Biochemist: An arginine stands out on a helix of this target, a DnaA-like protein from Hyphomicrobiales, with leucine, cysteine and valine nearby. How does our 94-residue minibinder meet it?

The target sequence is MNIYSEDDRHRLMLTCCYSAVARHFSHLSLEDIIDPPNDLLDAALARQCALTMMRDYFDVPARRIAKITDRNVGRIKQTMWKVNLRRDCTVFDRAYHKMGLRALALYGQAYGKAEAEAA

The starting binder is MKKLTLEEMLKIIKKYFEVKVVIGGKKVKLEELIEQMLKHAKNGEIVLQIFPNPNGNFEATVTTEELTVAAPLIPKSEEVKEEVLKFIEEQLNQ

Modelled complex:
């Protein structure tokens, strides 16, 4: 991982988001969250949360998320809107926030390790 | 508009929707899933949310502080589908 590459940093952030949501959606495999089967709605929701956390906790704009994931920008924006509607419920919002904070912590740890290794 | 209890919501869901909950490859009843999720929620809070899908069906999401699970809700008739979509649109436009 090249810590001086913006794309590599954004991909690491996304990996941390996937890992964080996998802990909360603990009945799902990481593979199913990253590439949800058509019939696994909760795997799709977990992926939607991870993509939305990229904006909400890492300030990555939807256009960059779409590029990294090879997806349509309009679909990414629709995903973000749907996840944020769910956050109107305080129970879900607190769970989402916990996932976001975990993703930030995971990224800080992974970035610090990569930085030390590049030294 | 009247808030529904979790028990009232479950009765409505069972009456008007087909529900398929699969955890670890095993079918689970929604009521049993909710009971198990509540046992592991230290704060005793649980929420059920219903959202539309682009294909004209719905999804139920059950969330506690520790876990989120989603399951498809298939309306038993087109009339149920139209009524639920109208209700959701009215909530979003208020």
């Amino acid at each position: 991982m090249n810590i001086y590459s913006e794309d590599d940093r954004h991909r690491l952030m996304l990996t941390c988001c996937y890992s964080a949501v996998a802990r909360h959606f603990s009945h799902l495999s990481l593979e199913d969250i990253i590439d949800p089967p058509n019939d696994l709605l909760d795997a799709a929701l977990a992926r939607q949360c991870a993509l939305t956390m990229m904006r909400d906790y890492f300030d990555v704009p939807a256009r960059r998320i779409a590029k990294i994931t090879d997806r349509n920008v309009g679909r990414i924006k629709q995903t973000m809107w749907k996840v944020n509607l769910r956050r109107d419920c305080t129970v879900f919002d607190r769970a989402y926030h916990k996932m976001g904070l975990r993703a930030l912590a995971l990224y800080g740890q992974a970035y610090g390790k990569a930085e030390a290794e590049a030294a | 508009m009247k808030k529904l209890t979790l028990e009232e919501m479950l009765k409505i869901i069972k009456k008007y929707f087909e529900v398929k909950v699969v955890i670890g490859g095993k079918k689970v009843k929604l009521e049993e899933l909710i009971e198990q999720m509540l046992k592991h929620a230290k704060n005793g809070e649980i929420v059920l949310q219903i959202f539309p899908n682009p294909n004209g069906n719905f999804e139920a999401t059950v969330t506690t502080e520790e876990l989120t699970v989603a399951a498809p809700l298939i309306p038993k008739s087109e009339e149920v589908k139209e009524e639920v979509l109208k209700f959701i649109e009215e909530q979003l436009n208020q």

Structural biologist: That is target Arg86, which meets binder Gln49, Phe51, Glu59 and Thr61. The binder's strands also cover target His24 to His27, Leu41 and Asp42, and a patch around Val91. Every structure and outcome here is computed, with no assay behind it. Each design is compared with the reference, meaning the best binder so far.

Biochemist: I'm deciding whether to order the design with binder Ala70 to Tyr. Does it bind better or worse than the start?

Structural biologist: Far worse; predicted binding drops sharply. Ala70, on the fourth strand, rests against target Leu41 and Asp42. With tyrosine the binder cannot be placed reliably, so there are no new contacts to read. I infer that the ring is too large for that space.

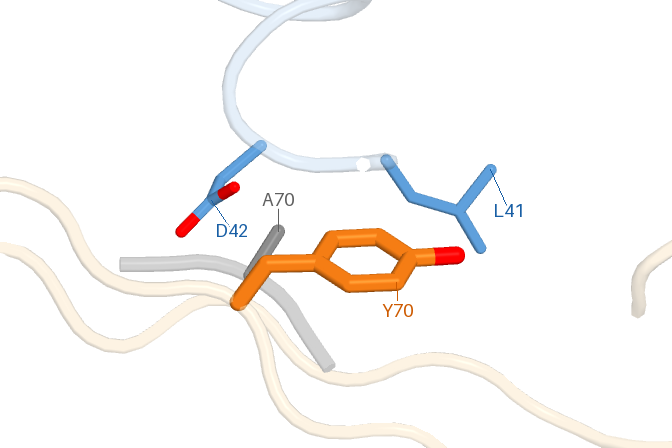
Binder Ala70 to Tyr, with the old side chain gray, the new one orange, and target Leu41 and Asp42 blue. Only one of the repeated predictions is pictured each time, with dashes for its possible hydrogen bonds; some don't hold up in repeat predictions, and the text doesn't count them.

Biochemist: Give me the expected outcome of Asn53 to Arg.

Structural biologist: Likely improved, and this becomes the reference. On the second strand, Asn53 only grazes target Leu41, whereas arginine lies against it, plausibly using the hydrocarbon part of its long side chain. Elsewhere, binder Gln49, Glu59 and Thr63 gain contact with target Cys89, Leu41 and Val91, respectively. Binder Glu45 leaves Val91, and Gln49 loses its hydrogen bond to the target Arg86 backbone.

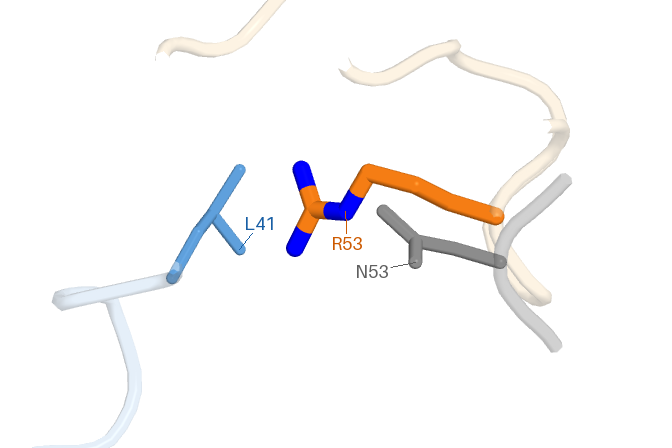
Binder Asn53 to Arg, beside target Leu41.

Biochemist: Would Thr63 to Trp be a step backward or forward?

Structural biologist: Backward; predicted binding worsens. Thr63, on the third strand, touches target Val91 and Phe92. Tryptophan keeps both and adds Cys89, while binder Glu65 picks up target His24 and Arg94. Binder Gln49 loses Cys89, however. The bulky ring may crowd its neighbours, but the contacts alone don't explain the decline.

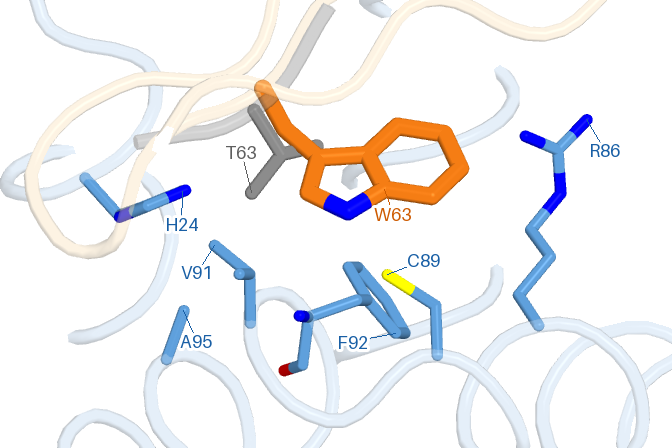
Binder Thr63 to Trp, with target residues including Cys89, Val91 and Phe92.

Biochemist: Estimate whether Thr68 to Gln improves, impairs or maintains binding.

Structural biologist: It likely impairs binding severely. Thr68, on the fourth strand, hydrogen-bonds to target His24 through both backbone and side chain, and sits against Phe25. The glutamine design has no dependable bound arrangement. Glutamine is also polar, but it probably reaches too far to replace threonine's hydroxyl.

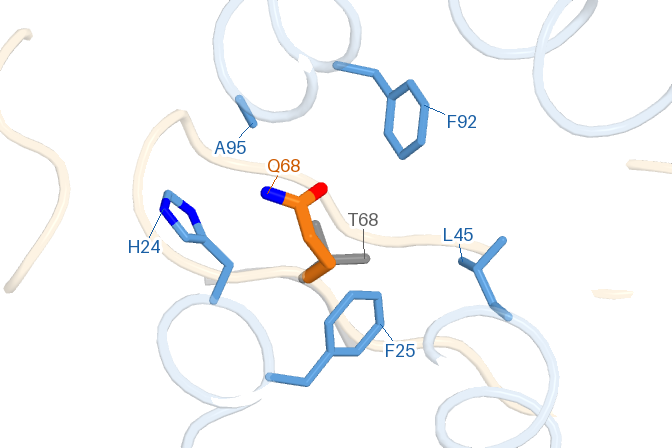
Binder Thr68 to Gln, with target residues including His24 and Phe25.

Biochemist: What is the expected outcome of Arg53 to Lys?

Structural biologist: Probably diminished binding, so arginine stays. Lysine keeps the positive charge but scarcely reaches target Leu41, much like the original asparagine. That suggests arginine's length and flat guanidinium group matter more here than charge alone.

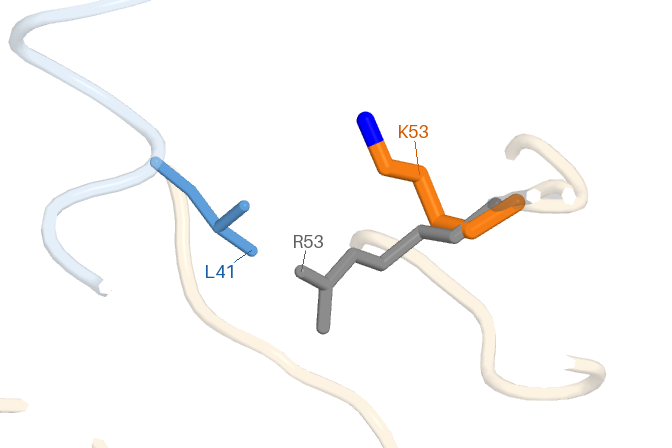
Binder Arg53 to Lys, beside target Leu41.

Biochemist: If I order Glu45 to Leu, should I expect better or worse binding than the reference?

Structural biologist: Worse; modelled binding drops. Glu45, in a binder loop, forms a salt bridge with target Arg94. Leucine exchanges that for a nonpolar contact with target Val91, which apparently does not make up for the lost charge pair.

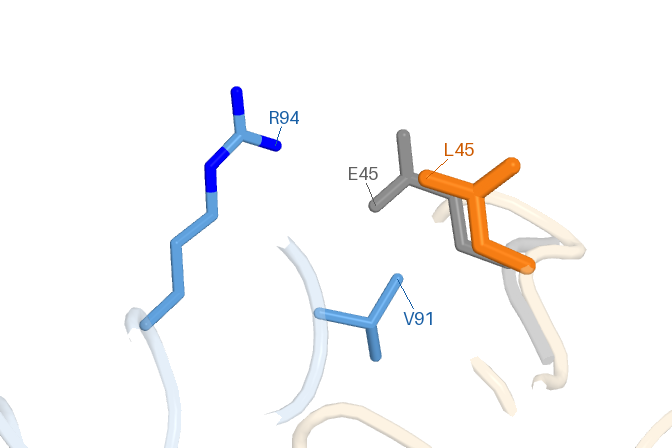
Binder Glu45 to Leu, with target Val91 and Arg94.

Biochemist: How is Phe51 to Asp expected to compare with the reference?

Structural biologist: Binding is likely impaired. Phe51, on the second strand, lies against target Arg86. Aspartate makes a salt bridge there instead, and binder Glu59 loses contact with target Leu41. Since Glu59 already pairs with Arg86, another acid may offer less than an aromatic ring covering the arginine.

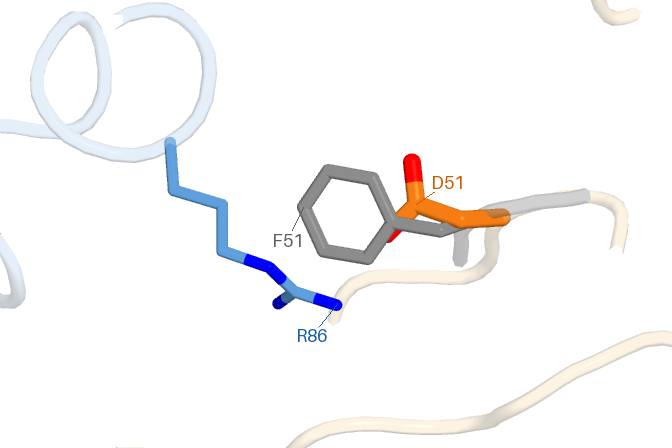
Binder Phe51 to Asp, beside target Arg86.

Biochemist: Would Thr61 to Ile move this binder backward or forward?

Structural biologist: Forward, by the prediction, and it becomes the reference. Thr61, on the third strand, hydrogen-bonds to target Arg86. Isoleucine gives up that bond and nestles against target Leu45 and Arg86. Binder Gln49 regains its bond to the Arg86 backbone and Phe51 meets target Leu85, though Glu59 leaves target Leu41. A branched nonpolar side chain suits a strand, and seems to fit this partly greasy surface better.

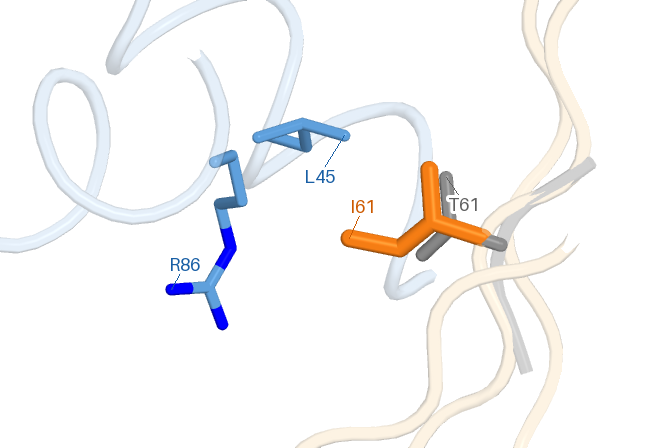
Binder Thr61 to Ile, with target Leu45 and Arg86.

Biochemist: What's your estimate for Leu67 to Ile: improved, impaired or maintained binding?

Structural biologist: Likely impaired. Leu67, on the fourth strand, contacts target Phe25, while isoleucine contacts His27 instead. Binder Glu45 and Glu59 regain target Val91 and Leu41, respectively, without rescuing the design. Moving the branch nearer the backbone probably spoils a useful fit against the phenyl ring.

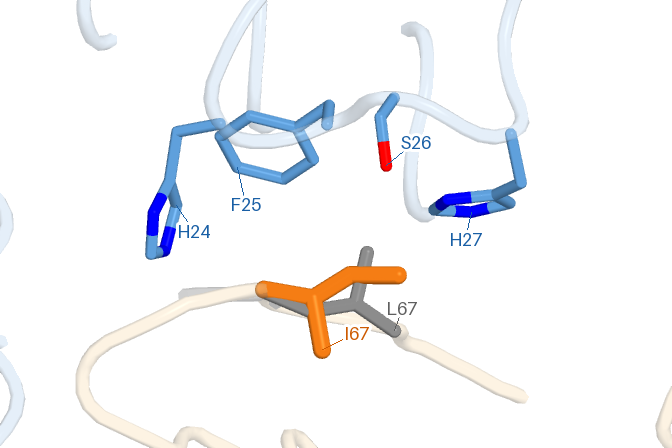
Binder Leu67 to Ile, with target His24, Phe25, Ser26 and His27.

Biochemist: What outcome do you expect from Ala71 to Met?

Structural biologist: Probably improved binding, and the edit joins the reference. Both side chains at this fourth-strand position only brush target Leu41, so direct contact doesn't explain the gain. Binder Glu45 now meets target Val91, and Glu59 meets Leu41, which could reflect a small change in how the binder sits.

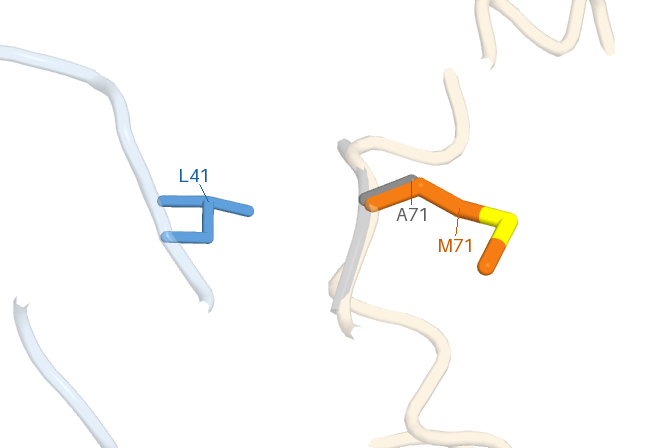
Binder Ala71 to Met, near target Leu41.

Biochemist: Suppose I order Glu59 to Pro. Does it bind better or worse?

Structural biologist: Far worse, according to the prediction. Glu59, on the third strand, has a salt bridge to target Arg86 and leans on Leu41. Proline loses the bridge and hardly meets Leu41, and binder Arg53 loses that leucine too. Proline also lacks the backbone hydrogen used in strand pairing, so distortion may compound the lost charge.

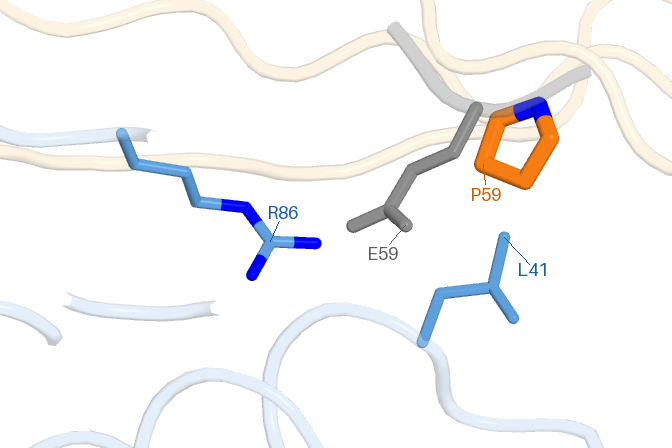
Binder Glu59 to Pro, with target Leu41 and Arg86.

Biochemist: Give me the expected outcome of Val47 to Ala together with Leu48 to Ile.

Structural biologist: Likely improved, so both second-strand edits enter the reference. Val47 touches target Cys89 and Val91, while alanine keeps only Val91. Neither residue at binder position 48 has a lasting target contact. Binder Gln49 gains packing against target Arg86, and Glu45 leaves Val91. Alanine might make room, or isoleucine might steady the strand, but neither edit can be credited alone.

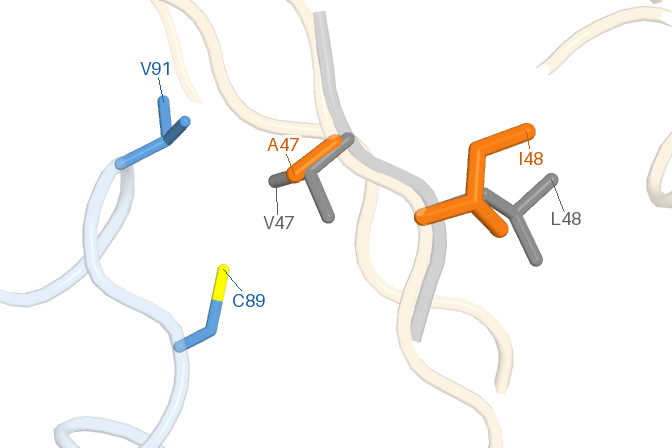
Binder Val47 to Ala and Leu48 to Ile, with target Cys89 and Val91.

Biochemist: Would Ile12 to Val with Ile23 to Val be a step in either direction?

Structural biologist: Predicted binding stands about still, and the reference stays. Position 12, in the binder's first helix, has no persistent target contact either way. At loop position 23, valine touches target His27 just as isoleucine does, so the extra carbon appears dispensable.

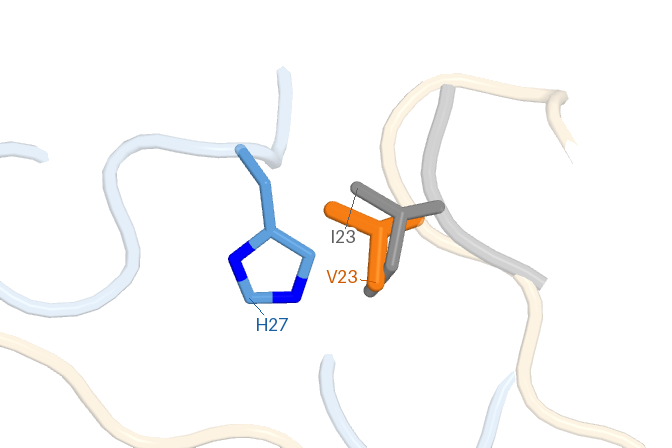
Binder Ile23 to Val, beside target His27.

Biochemist: Estimate the effect of Pro72 to Gln on binding.

Structural biologist: It likely maintains binding, and the edit is not kept. Pro72, on the fourth strand, rests on target Leu41, which glutamine only skims. That particular contact seems to contribute little.

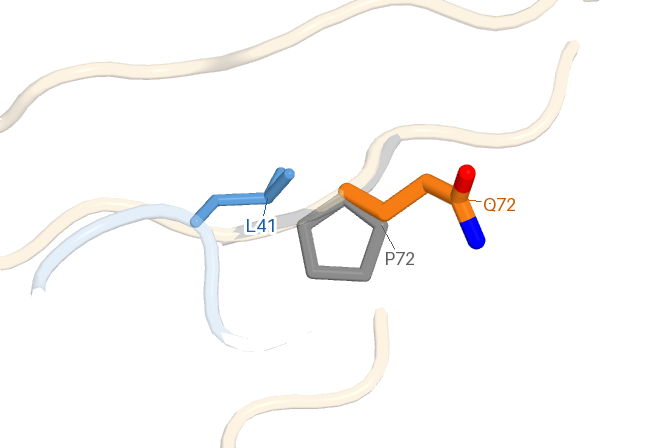
Binder Pro72 to Gln, near target Leu41.

Biochemist: What is the expected outcome of Ile23 to Val with Ala70 to Ile?

Structural biologist: Probably diminished binding. Binder Val23 retains target His27. Binder Ile70 keeps alanine's contacts with target Leu41 and Asp42, adding Leu45 and a backbone hydrogen bond to Asp42. Those gains don't explain a decline. Given the tyrosine result, I suspect bulk at position 70, though this pair doesn't isolate it.

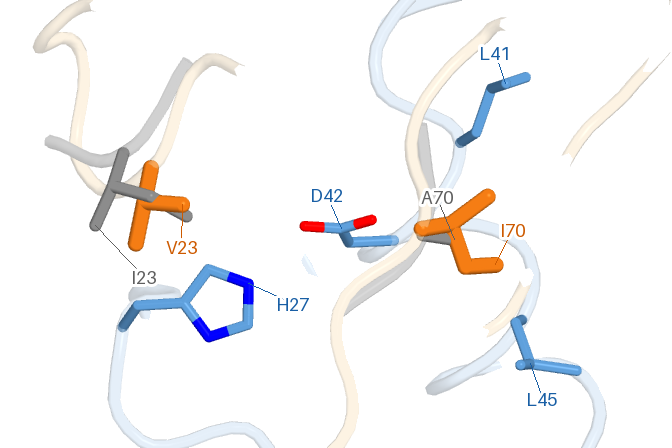
Binder Ala70 to Ile and Ile23 to Val, with target His27, Leu41, Asp42 and Leu45.

Biochemist: I'm considering an order for Val22 to Thr. Better or worse than the reference?

Structural biologist: Neither; predicted binding is about the same, so valine stays. Neither side chain in this binder loop holds a contact with the target, and their similar shapes may make the exchange easy to tolerate.

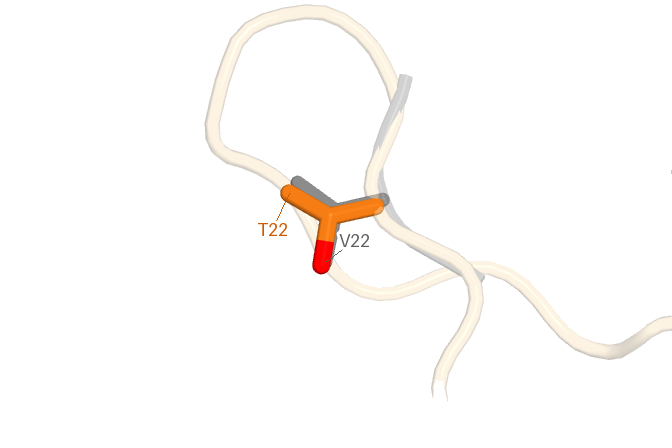
Binder Val22 to Thr, with no target residue close enough to draw.

Biochemist: Which design comes out best overall?

Structural biologist: The one carrying Val47 to Ala, Leu48 to Ile, Asn53 to Arg, Thr61 to Ile and Ala71 to Met. It is predicted to bind far better than the start, with a confidently modelled interface.

Its sequence is MKKLTLEEMLKIIKKYFEVKVVIGGKKVKLEELIEQMLKHAKNGEIAIQIFPRPNGNFEAIVTTEELTVAMPLIPKSEEVKEEVLKFIEEQLNQ

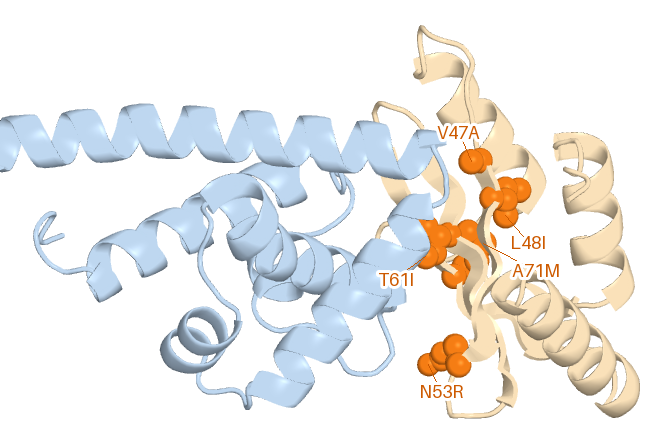
The whole final complex, with the target pale blue, the binder pale orange, and side chains that differ from the start as orange spheres.

Biochemist: So what does this target want from a binder?

Structural biologist: The predictions favor surrounding target Arg86 with mixed chemistry: an acid at binder position 59, an aromatic ring at 51, a branched nonpolar residue at 61, and Gln49 bonding to the arginine's backbone. They favor binder Thr68 at target His24, Leu67 at target Phe25, and Arg53 at target Leu41. Binder Glu45 pairs with target Arg94, and Glu66 with target Lys98, although no edit tests the latter pair.

They also favor compact side chains at binder positions 63 and 70, Ala47 together with Ile48, and Met71 for reasons that remain unclear. They argue against proline at 59, glutamine at 68, bulk at 63 or 70, and trading away the ring at 51 or the acid at 45. Even conservative edits at 53 and 67 lower predicted binding, and extra contacts alone do not reliably raise it.